Nanobody mutations and the surface of SR1P

The surface covered by this nanobody runs across several strands of SR1P, a GapA-binding peptide from Bacillales, and onto nearby loops and a helix. It mixes aromatic and aliphatic side chains with polar and charged ones. All structures and binding effects described here come from computational prediction, and none has been measured in an experiment.

Target sequence: MAKHDNVTSIQALQTWKAIPEQHREKLVRNVFCGKCGGAVEIVDYSIKKEKHGLLLRGKCRTCSGPVARVVENE

Starting nanobody: EVQLVESGGGLVQPGGSLTLSCAASGFTFSVKPMAWYRQAPGKKRELVAGIISIDPTNYMDSVKGRFTISRDNAKNSVYLQMNSLRAEDTAVYYCATPQGRFSNINDEDDLLWGQGTLVTVSS

Predicted starting complex, target first:
């Protein structure tokens, strides 16, 4: 099975940075980690632009397991 | 109007299978994480499975290998395939999604819920 491309495009980064920093901090700290059983901070993440939002993929700060979060367009 | 409507519940024998469906309307389905919760009589509502994109993100330990969550963004639907059902799987099953962009599937107080569909596993 081919792995996902983890490269963040310029367009994805621009869309992410257009979100106010205060909101970005809330989003990255409320990521569900199935292994930890709750909300964790996502670290070492890439950002993919989706049709209707952004997809963050990275690691759980606590257990280093893979986690992801969707961020909806406004 | 935002709605989640569950269906597919019923009476099944132990070892049987059942597919739950959840039809969503009133929001951009493809970007919303979705979850199935269940509540057995006398117990707290618990997260059963979640899905963020096309890949499942988690299952509760007791259902791993038996249940599969999936979604069909073209039909605005999320599914729970339940196999090898046991008496302890008897519960009302709820479809859920976060109401805002800052909530996630574990934020039970900030979820939009469907009405629920009853699954009864009995001999």
């Amino acid at each position: 099975m081919a792995k996902h491309d983890n490269v963040t495009s310029i367009q994805a980064l621009q869309t992410w940075k257009a979100i106010p920093e205060q909101h970005r901090e809330k989003l990255v700290r409320n990521v569900f980690c199935g292994k930890c059983g709750g909300a964790v901070e996502i670290v070492d993440y890439s950002i993919k632009k989706e049709k209707h939002g952004l997809l963050l993929r990275g690691k759980c700060r606590t257990c280093s397991g893979p986690v992801a979060r969707v961020v909806e367009n406004e | 109007e935002v709605q989640l409507v569950e269906s597919g519940g019923g009476l099944v024998q132990p070892g049987g299978s059942l597919t739950l469906s959840c039809a969503a309307s009133g929001f951009t389905f493809s970007v919303k994480p979705m979850a199935w919760y269940r509540q057995a009589p006398g117990k707290k509502r618990e997260l059963v499975a979640g899905i963020i994109s096309i890949d499942p993100t988690n299952y509760m330990d007791s259902v791993k290998g038996r249940f599969t969550i999936s979604r069909d963004n073209a039909k605005n639907s999320v599914y729970l395939q339940m196999n090898s059902l046991r008496a302890e799987d008897t519960a009302v099953y709820y479809c859920a999604t976060p109401q805002g962009r800052f909530s996630n599937i574990n934020d039970e107080d900030d979820l939009l819920w469907g009405q629920g569909t009853l699954v009864t596993v009995s001999s």

Numbering runs sequentially along each chain and follows no antibody scheme. Every mutation is in the nanobody, and each mutant is built from and compared with the incumbent, the best design so far.

What does Ser103→Gly do in CDR3? The mutant is expected to be a weaker binder. Ser103 makes a backbone hydrogen bond to target Arg69, and the mutant cannot be placed reliably on the target. Glycine can form the same bond, so added flexibility may be the cost.

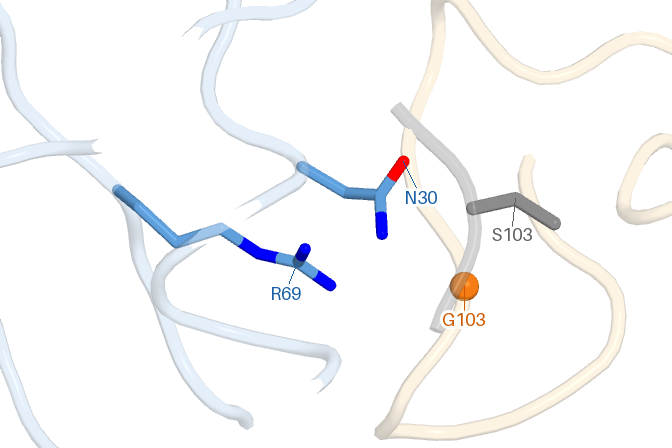
Ser103→Gly, with the old side chain in gray, the new residue in orange and target Asn30 and Arg69 in blue. Only one of the repeated predictions is pictured each time, with dashes for its possible hydrogen bonds; a bond that most other predictions lack is treated as absent in the text.

How do Val31→Thr and Arg101→Trp fare together? A much weaker binder is predicted. Val31 in CDR1 rests against target His52, while Arg101 in CDR3 forms a salt bridge with target Glu74 and hydrogen bonds with target Arg69 and the Glu72 backbone. The mutant's pose is uncertain, but tryptophan cannot supply that salt bridge.

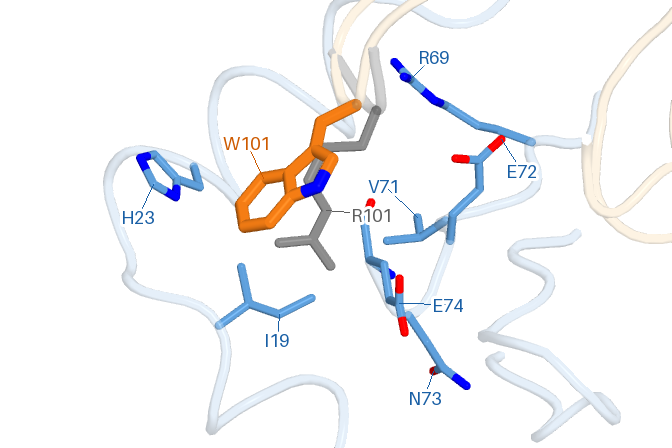
Arg101→Trp near target Arg69, Glu72 and Glu74.

What follows from Phe102→Met with Asp107→Asn? This CDR3 pair is expected to give a far weaker binder, with no dependable pose. Phe102 lies against target His23, Lys26 and Leu27, and Asp107 hydrogen-bonds to target Asn30. Losing the ring, the charge or both could be responsible.

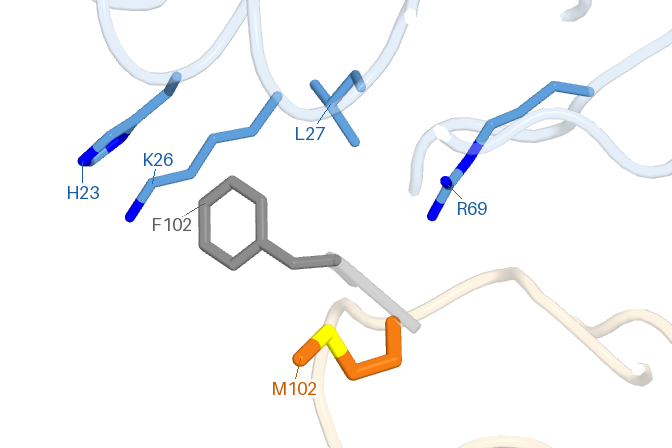
Phe102→Met, overlaid on the incumbent's pose, near target His23, Lys26 and Leu27.

And Phe102→Leu with Asp107→Pro? Again the prediction is a far weaker binder whose placement is unclear. Leucine offers the target helix less surface than phenylalanine, and proline cannot reproduce aspartate's bond to target Asn30, so either may matter.

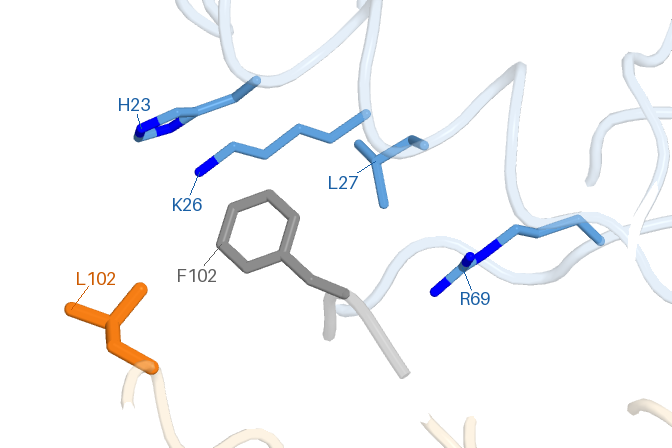
Phe102→Leu, overlaid on the incumbent's pose, near target His23, Lys26 and Leu27.

What happens with Asn104→Tyr and Ile105→Leu in CDR3? The expected result is a weaker binder. Asn104 hydrogen-bonds to the backbone of target Asn30, and Ile105 touches target Phe32. The new contacts are uncertain, though tyrosine seems too long to replace that bond.

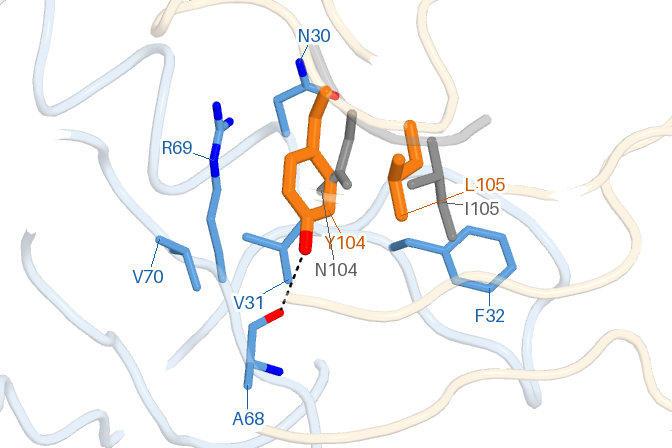
Asn104→Tyr and Ile105→Leu near target Asn30, Phe32 and Arg69.

How about Asn104→Pro with Ile105→Val? This mutant is expected to be a much weaker binder and has no trustworthy pose. Proline removes the amide that reaches target Asn30 and may distort the loop, while valine shortens the side chain facing target Phe32.

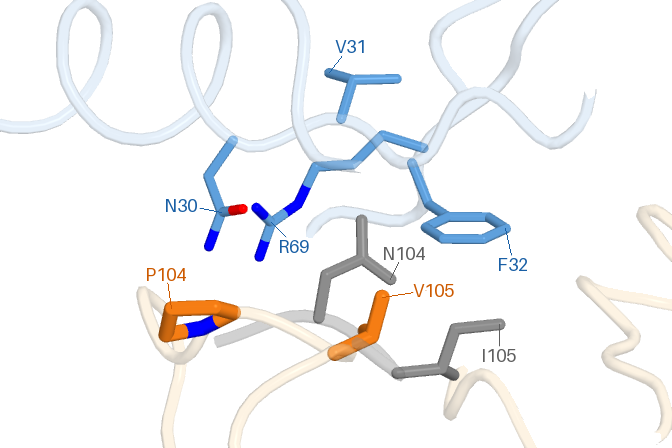
Asn104→Pro and Ile105→Val, overlaid on the incumbent's pose, near target Asn30 and Phe32.

What comes of pairing Arg101→His with Asp107→Tyr? A far weaker binder is predicted, its position unresolved. Histidine, shorter and mostly neutral, is probably a poor partner for target Glu74, and tyrosine may disrupt the bond to target Asn30.

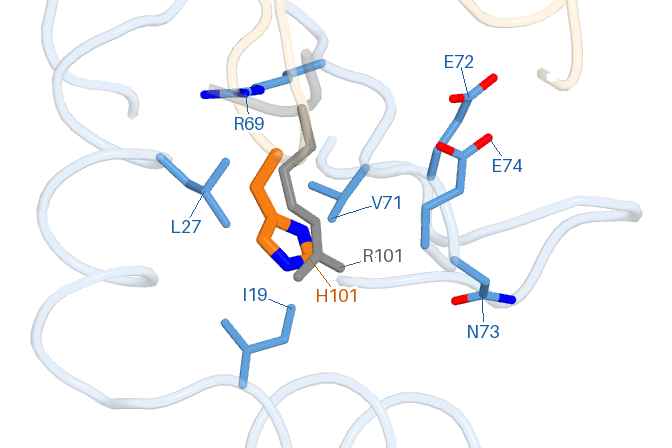
Arg101→His near target Glu72, Asn73 and Glu74.

How does the design respond to Asp55→Asn and Ile105→Trp? It is expected to become a weaker binder. Asp55 in CDR2 only grazes target Arg57, whereas Ile105 sits against target Phe32. Tryptophan might crowd that spot, but without a reliable pose the cause stays open.

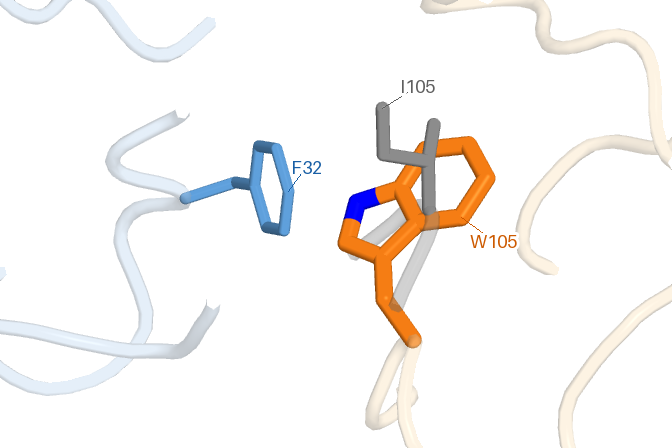
Ile105→Trp, overlaid on the incumbent's pose, beside target Phe32.

What does Arg101→Asn do alone? The prediction is a much weaker binder, with no settled pose. This mutation isolates Arg101, suggesting that its length, its charge or both are needed to engage target Glu72 and Glu74.

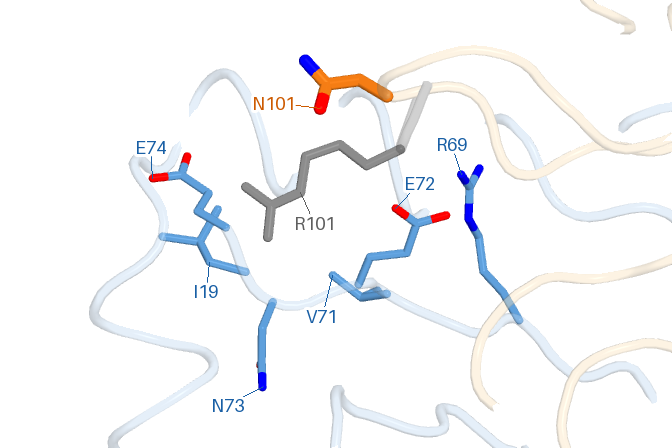
Arg101→Asn, overlaid on the incumbent's pose, near target Glu72 and Glu74.

What if Arg101→Ser accompanies Asn106→Ser? A far weaker binder is expected. Short serines replace the salt-bridge partner of target Glu74 and a CDR3 residue lying against target Phe32. The pose is uncertain, and losing arginine could be explanation enough.

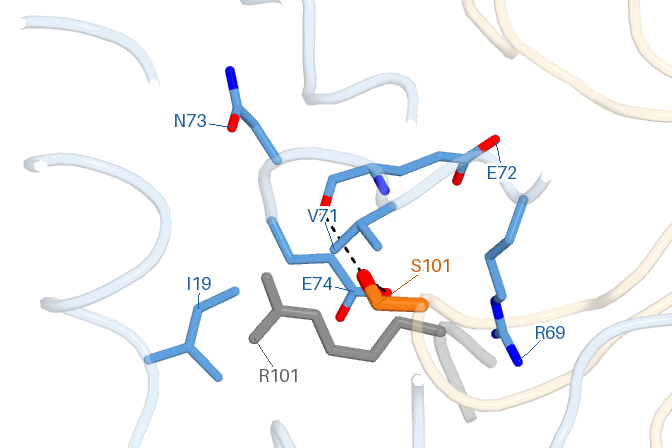
Arg101→Ser near target Arg69, Glu72 and Glu74.

How do Val31→Gly and Pro56→Val fare? This mutant is expected to be a far stronger binder and replaces the starting design as the incumbent. Where Val31 pressed on target His52, glycine only skims the surface. In CDR2, Pro56 had no consistent contact, while valine brushes target Leu55, Arg57 and Ala68. Binder Pro33, Ile52 and Arg101 gain packing against target Val70, Leu55 and Glu72 respectively, although binder Phe102 loses a backbone hydrogen bond to target Asn30. Both mutations loosen the backbone, which may let the loops settle more closely.

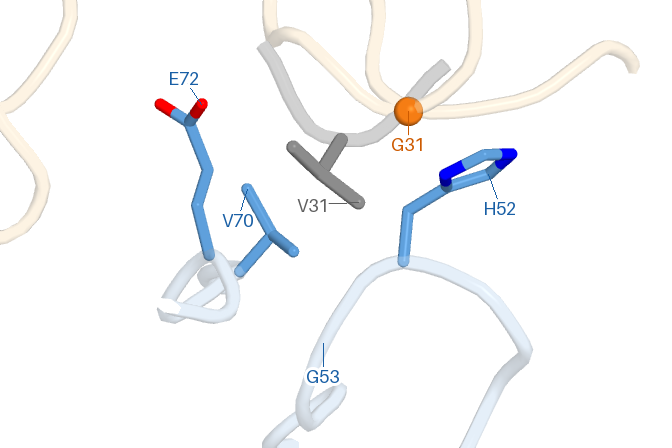
Val31→Gly near target His52, Val70 and Glu72.

What is the effect of Arg101→Tyr? A weaker binder is predicted. Tyrosine touches target Leu27 and Val71 and hydrogen-bonds to target Glu74, but gives up the salt bridge and the bond to the target's Glu72 backbone. Binder Ile52 also loses packing. Gains elsewhere, including a salt bridge from binder Asp55 to target Arg57, apparently do not compensate.

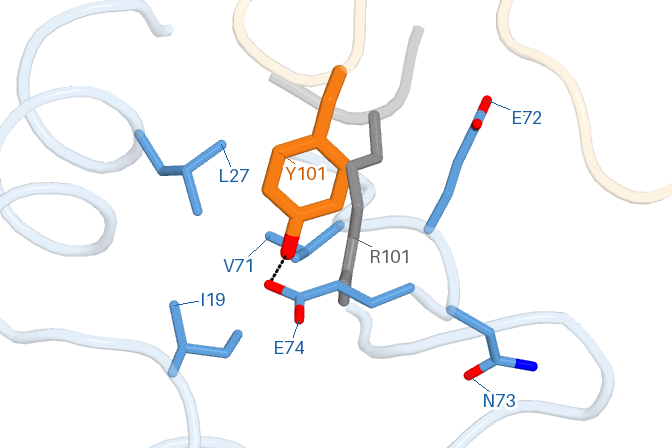
Arg101→Tyr near target Leu27, Val71 and Glu74.

What happens with Asn58→Gln and Gly100→Asp? The pair is expected to make a stronger binder, and both mutations are carried forward. Gln58 in CDR2 stays against target Phe32 and adds a hydrogen bond to the target's Ala68 backbone, plausibly through its longer reach. Asp100 in CDR3, like glycine, hardly meets target Glu72. Binder Arg101 and Phe102 gain packing with target Asn73 and Val71 respectively, while Arg101 loses its backbone bond to target Arg69 and binder Ile105 leaves target Phe32. Neither mutation can be credited alone.

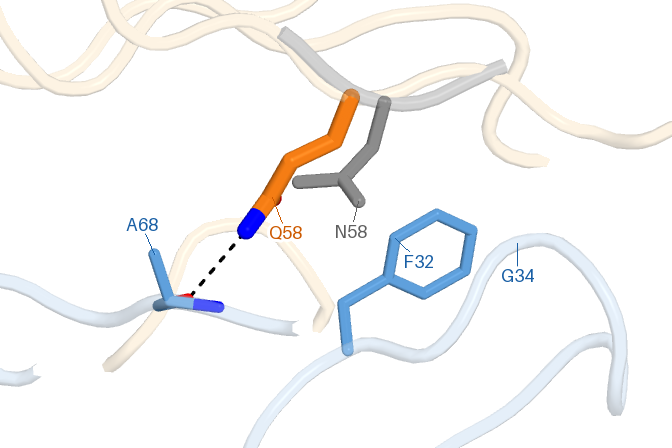
Asn58→Gln near target Phe32, Gly34 and Ala68.

What does Leu111→Ala do in CDR3? It yields a predicted stronger binder, which becomes the incumbent. Neither residue touches the target consistently, so the contacts do not explain the gain.

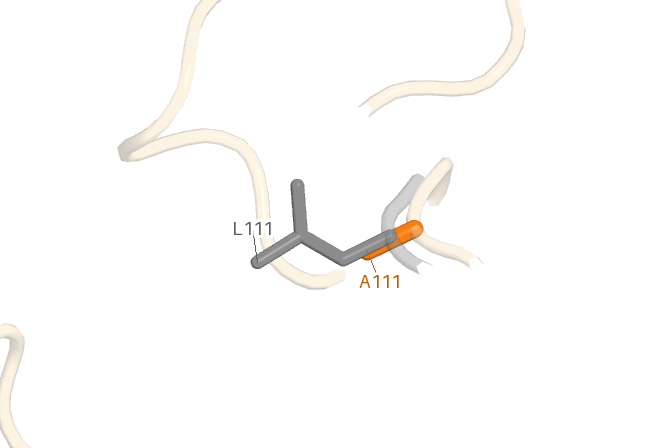
Leu111→Ala, with no target residue close enough to draw.

How does Asn104→Asp compare? It is expected to be a much weaker binder. Aspartate gains a salt bridge with target Arg69, but its hydrogen bond goes to the backbone of target Phe32 instead of Asn30. Asparagine can donate a hydrogen bond to a backbone carbonyl and aspartate cannot, which may matter more than pairing charges.

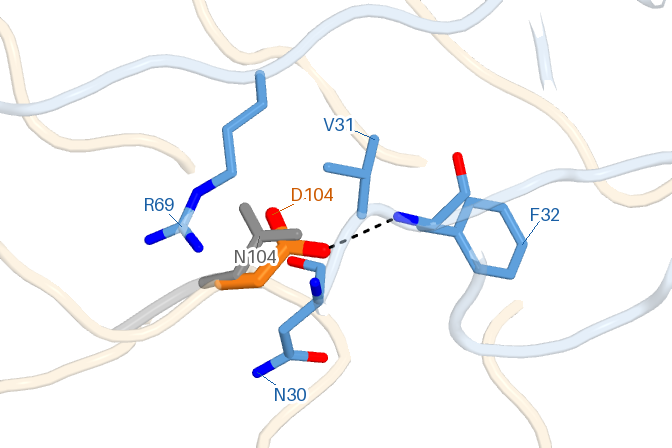
Asn104→Asp near target Asn30, Phe32 and Arg69.

What results from Pro33→Arg with Asn106→Leu? The prediction is a far weaker binder. Pro33 in CDR1 fits against target Val70 and Glu72, whereas arginine forms a salt bridge with Glu72 but leaves Val70 and approaches the target's like-charged Arg69. Leu106 trades a hydrogen bond to target Asn30 and contact with target Phe32 for packing against target Gly38 and Ala39. Binder Lys32 also loses its salt bridge to target Glu72, so the new charge pair may merely displace an old one.

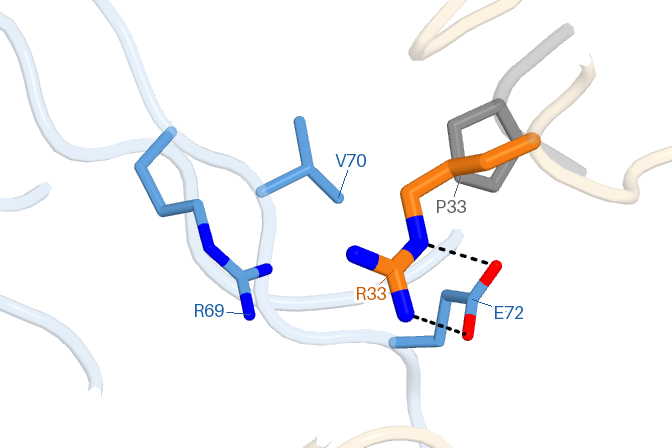
Pro33→Arg near target Arg69, Val70 and Glu72.

And Asn106→His by itself? A weaker binder is expected. Histidine keeps the bond to target Asn30 and contact with target Phe32, and also reaches target Ala39. The cost may lie elsewhere, since binder Ser30, Ser53 and Phe102 lose hydrogen bonds to target His52, Glu50 and Arg69 respectively.

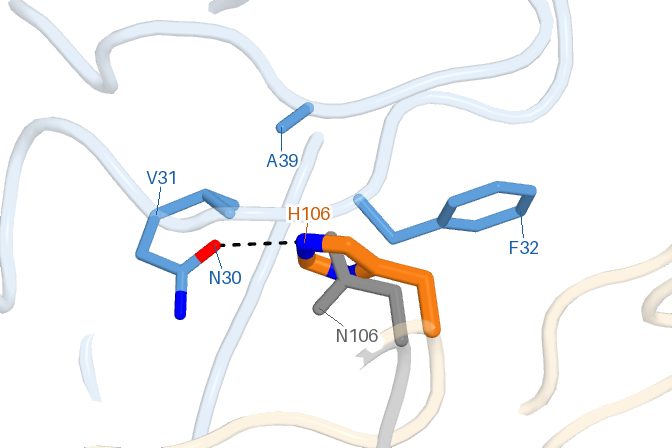
Asn106→His near target Asn30, Phe32 and Ala39.

How do Pro33→Glu and Ser103→Gly combine? They are predicted to give a much weaker binder. Glu33 hydrogen-bonds to the backbone of target Val70 but loses proline's contact with target Glu72, while Gly103 retains the backbone bond to target Arg69. Binder Ser53, Val56 and Gln58 lose their links to target Glu50, Leu55 and Ala68, suggesting that CDR2 shifts.

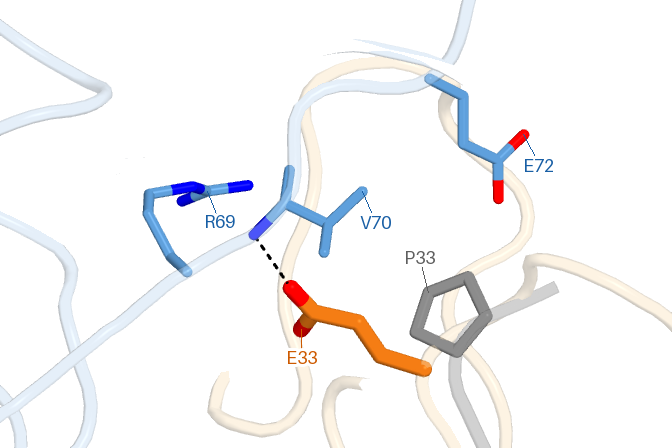
Pro33→Glu near target Arg69, Val70 and Glu72.

What about Tyr59→Leu with Asn104→Gln? This mutant is expected to be a far weaker binder. Position 59 in CDR2 only grazes the target with either residue. Gln104 lies against target Phe32 and Arg69 but lacks the bond to the target's Asn30 backbone, perhaps because it is too long. The CDR2 links to target Glu50, Leu55 and Ala68 are lost here too.

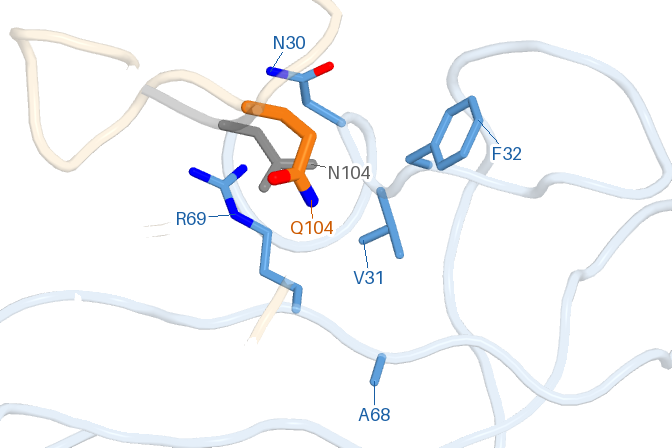
Asn104→Gln near target Asn30, Phe32 and Arg69.

The best design overall carries Val31→Gly, Pro56→Val, Asn58→Gln, Gly100→Asp and Leu111→Ala. It is expected to be a far stronger binder than the start, and its interface is modelled with confidence.

Final nanobody: EVQLVESGGGLVQPGGSLTLSCAASGFTFSGKPMAWYRQAPGKKRELVAGIISIDVTQYMDSVKGRFTISRDNAKNSVYLQMNSLRAEDTAVYYCATPQDRFSNINDEDDALWGQGTLVTVSS

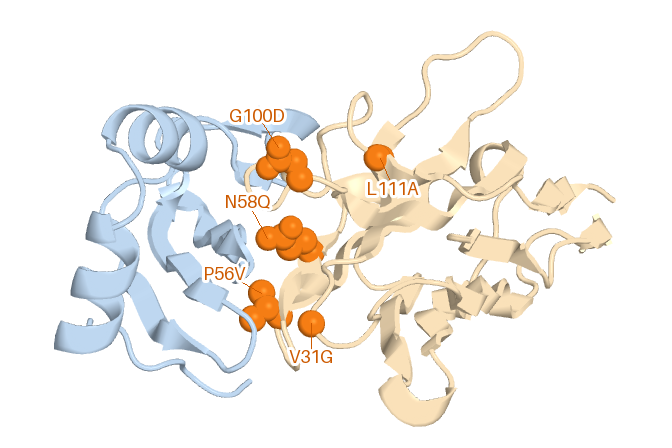
The final complex, with the target pale blue, the binder pale orange and side chains that differ from the start as orange spheres.

Against SR1P, the predictions favor an interface carried largely by CDR3. They prefer a long, positive arginine at 101 beside target Glu72 and Glu74, serine over glycine at 103 beside target Arg69, and asparagine's short, neutral amide at 104 for the backbone of target Asn30. They also favor retaining aromatic Phe102 against target Ile19, His23, Leu27 and Val71, and small, polar Asn106 and Asp107 at target Asn30, although positions 102 and 107 change only in double mutants.

In the other loops, the favored combination has glycine at 31, compact Pro33 against target Val70, hydrophobic Val56 against target Leu55 and Gln58 spanning target Phe32 and Ala68, all on evidence from paired mutations. Alanine is preferred to leucine at 111 for reasons the contacts leave open. The predictions argue against replacing Arg101 or Asn104, even with similar residues, and against adding a salt bridge or extra packing at the expense of existing hydrogen bonds.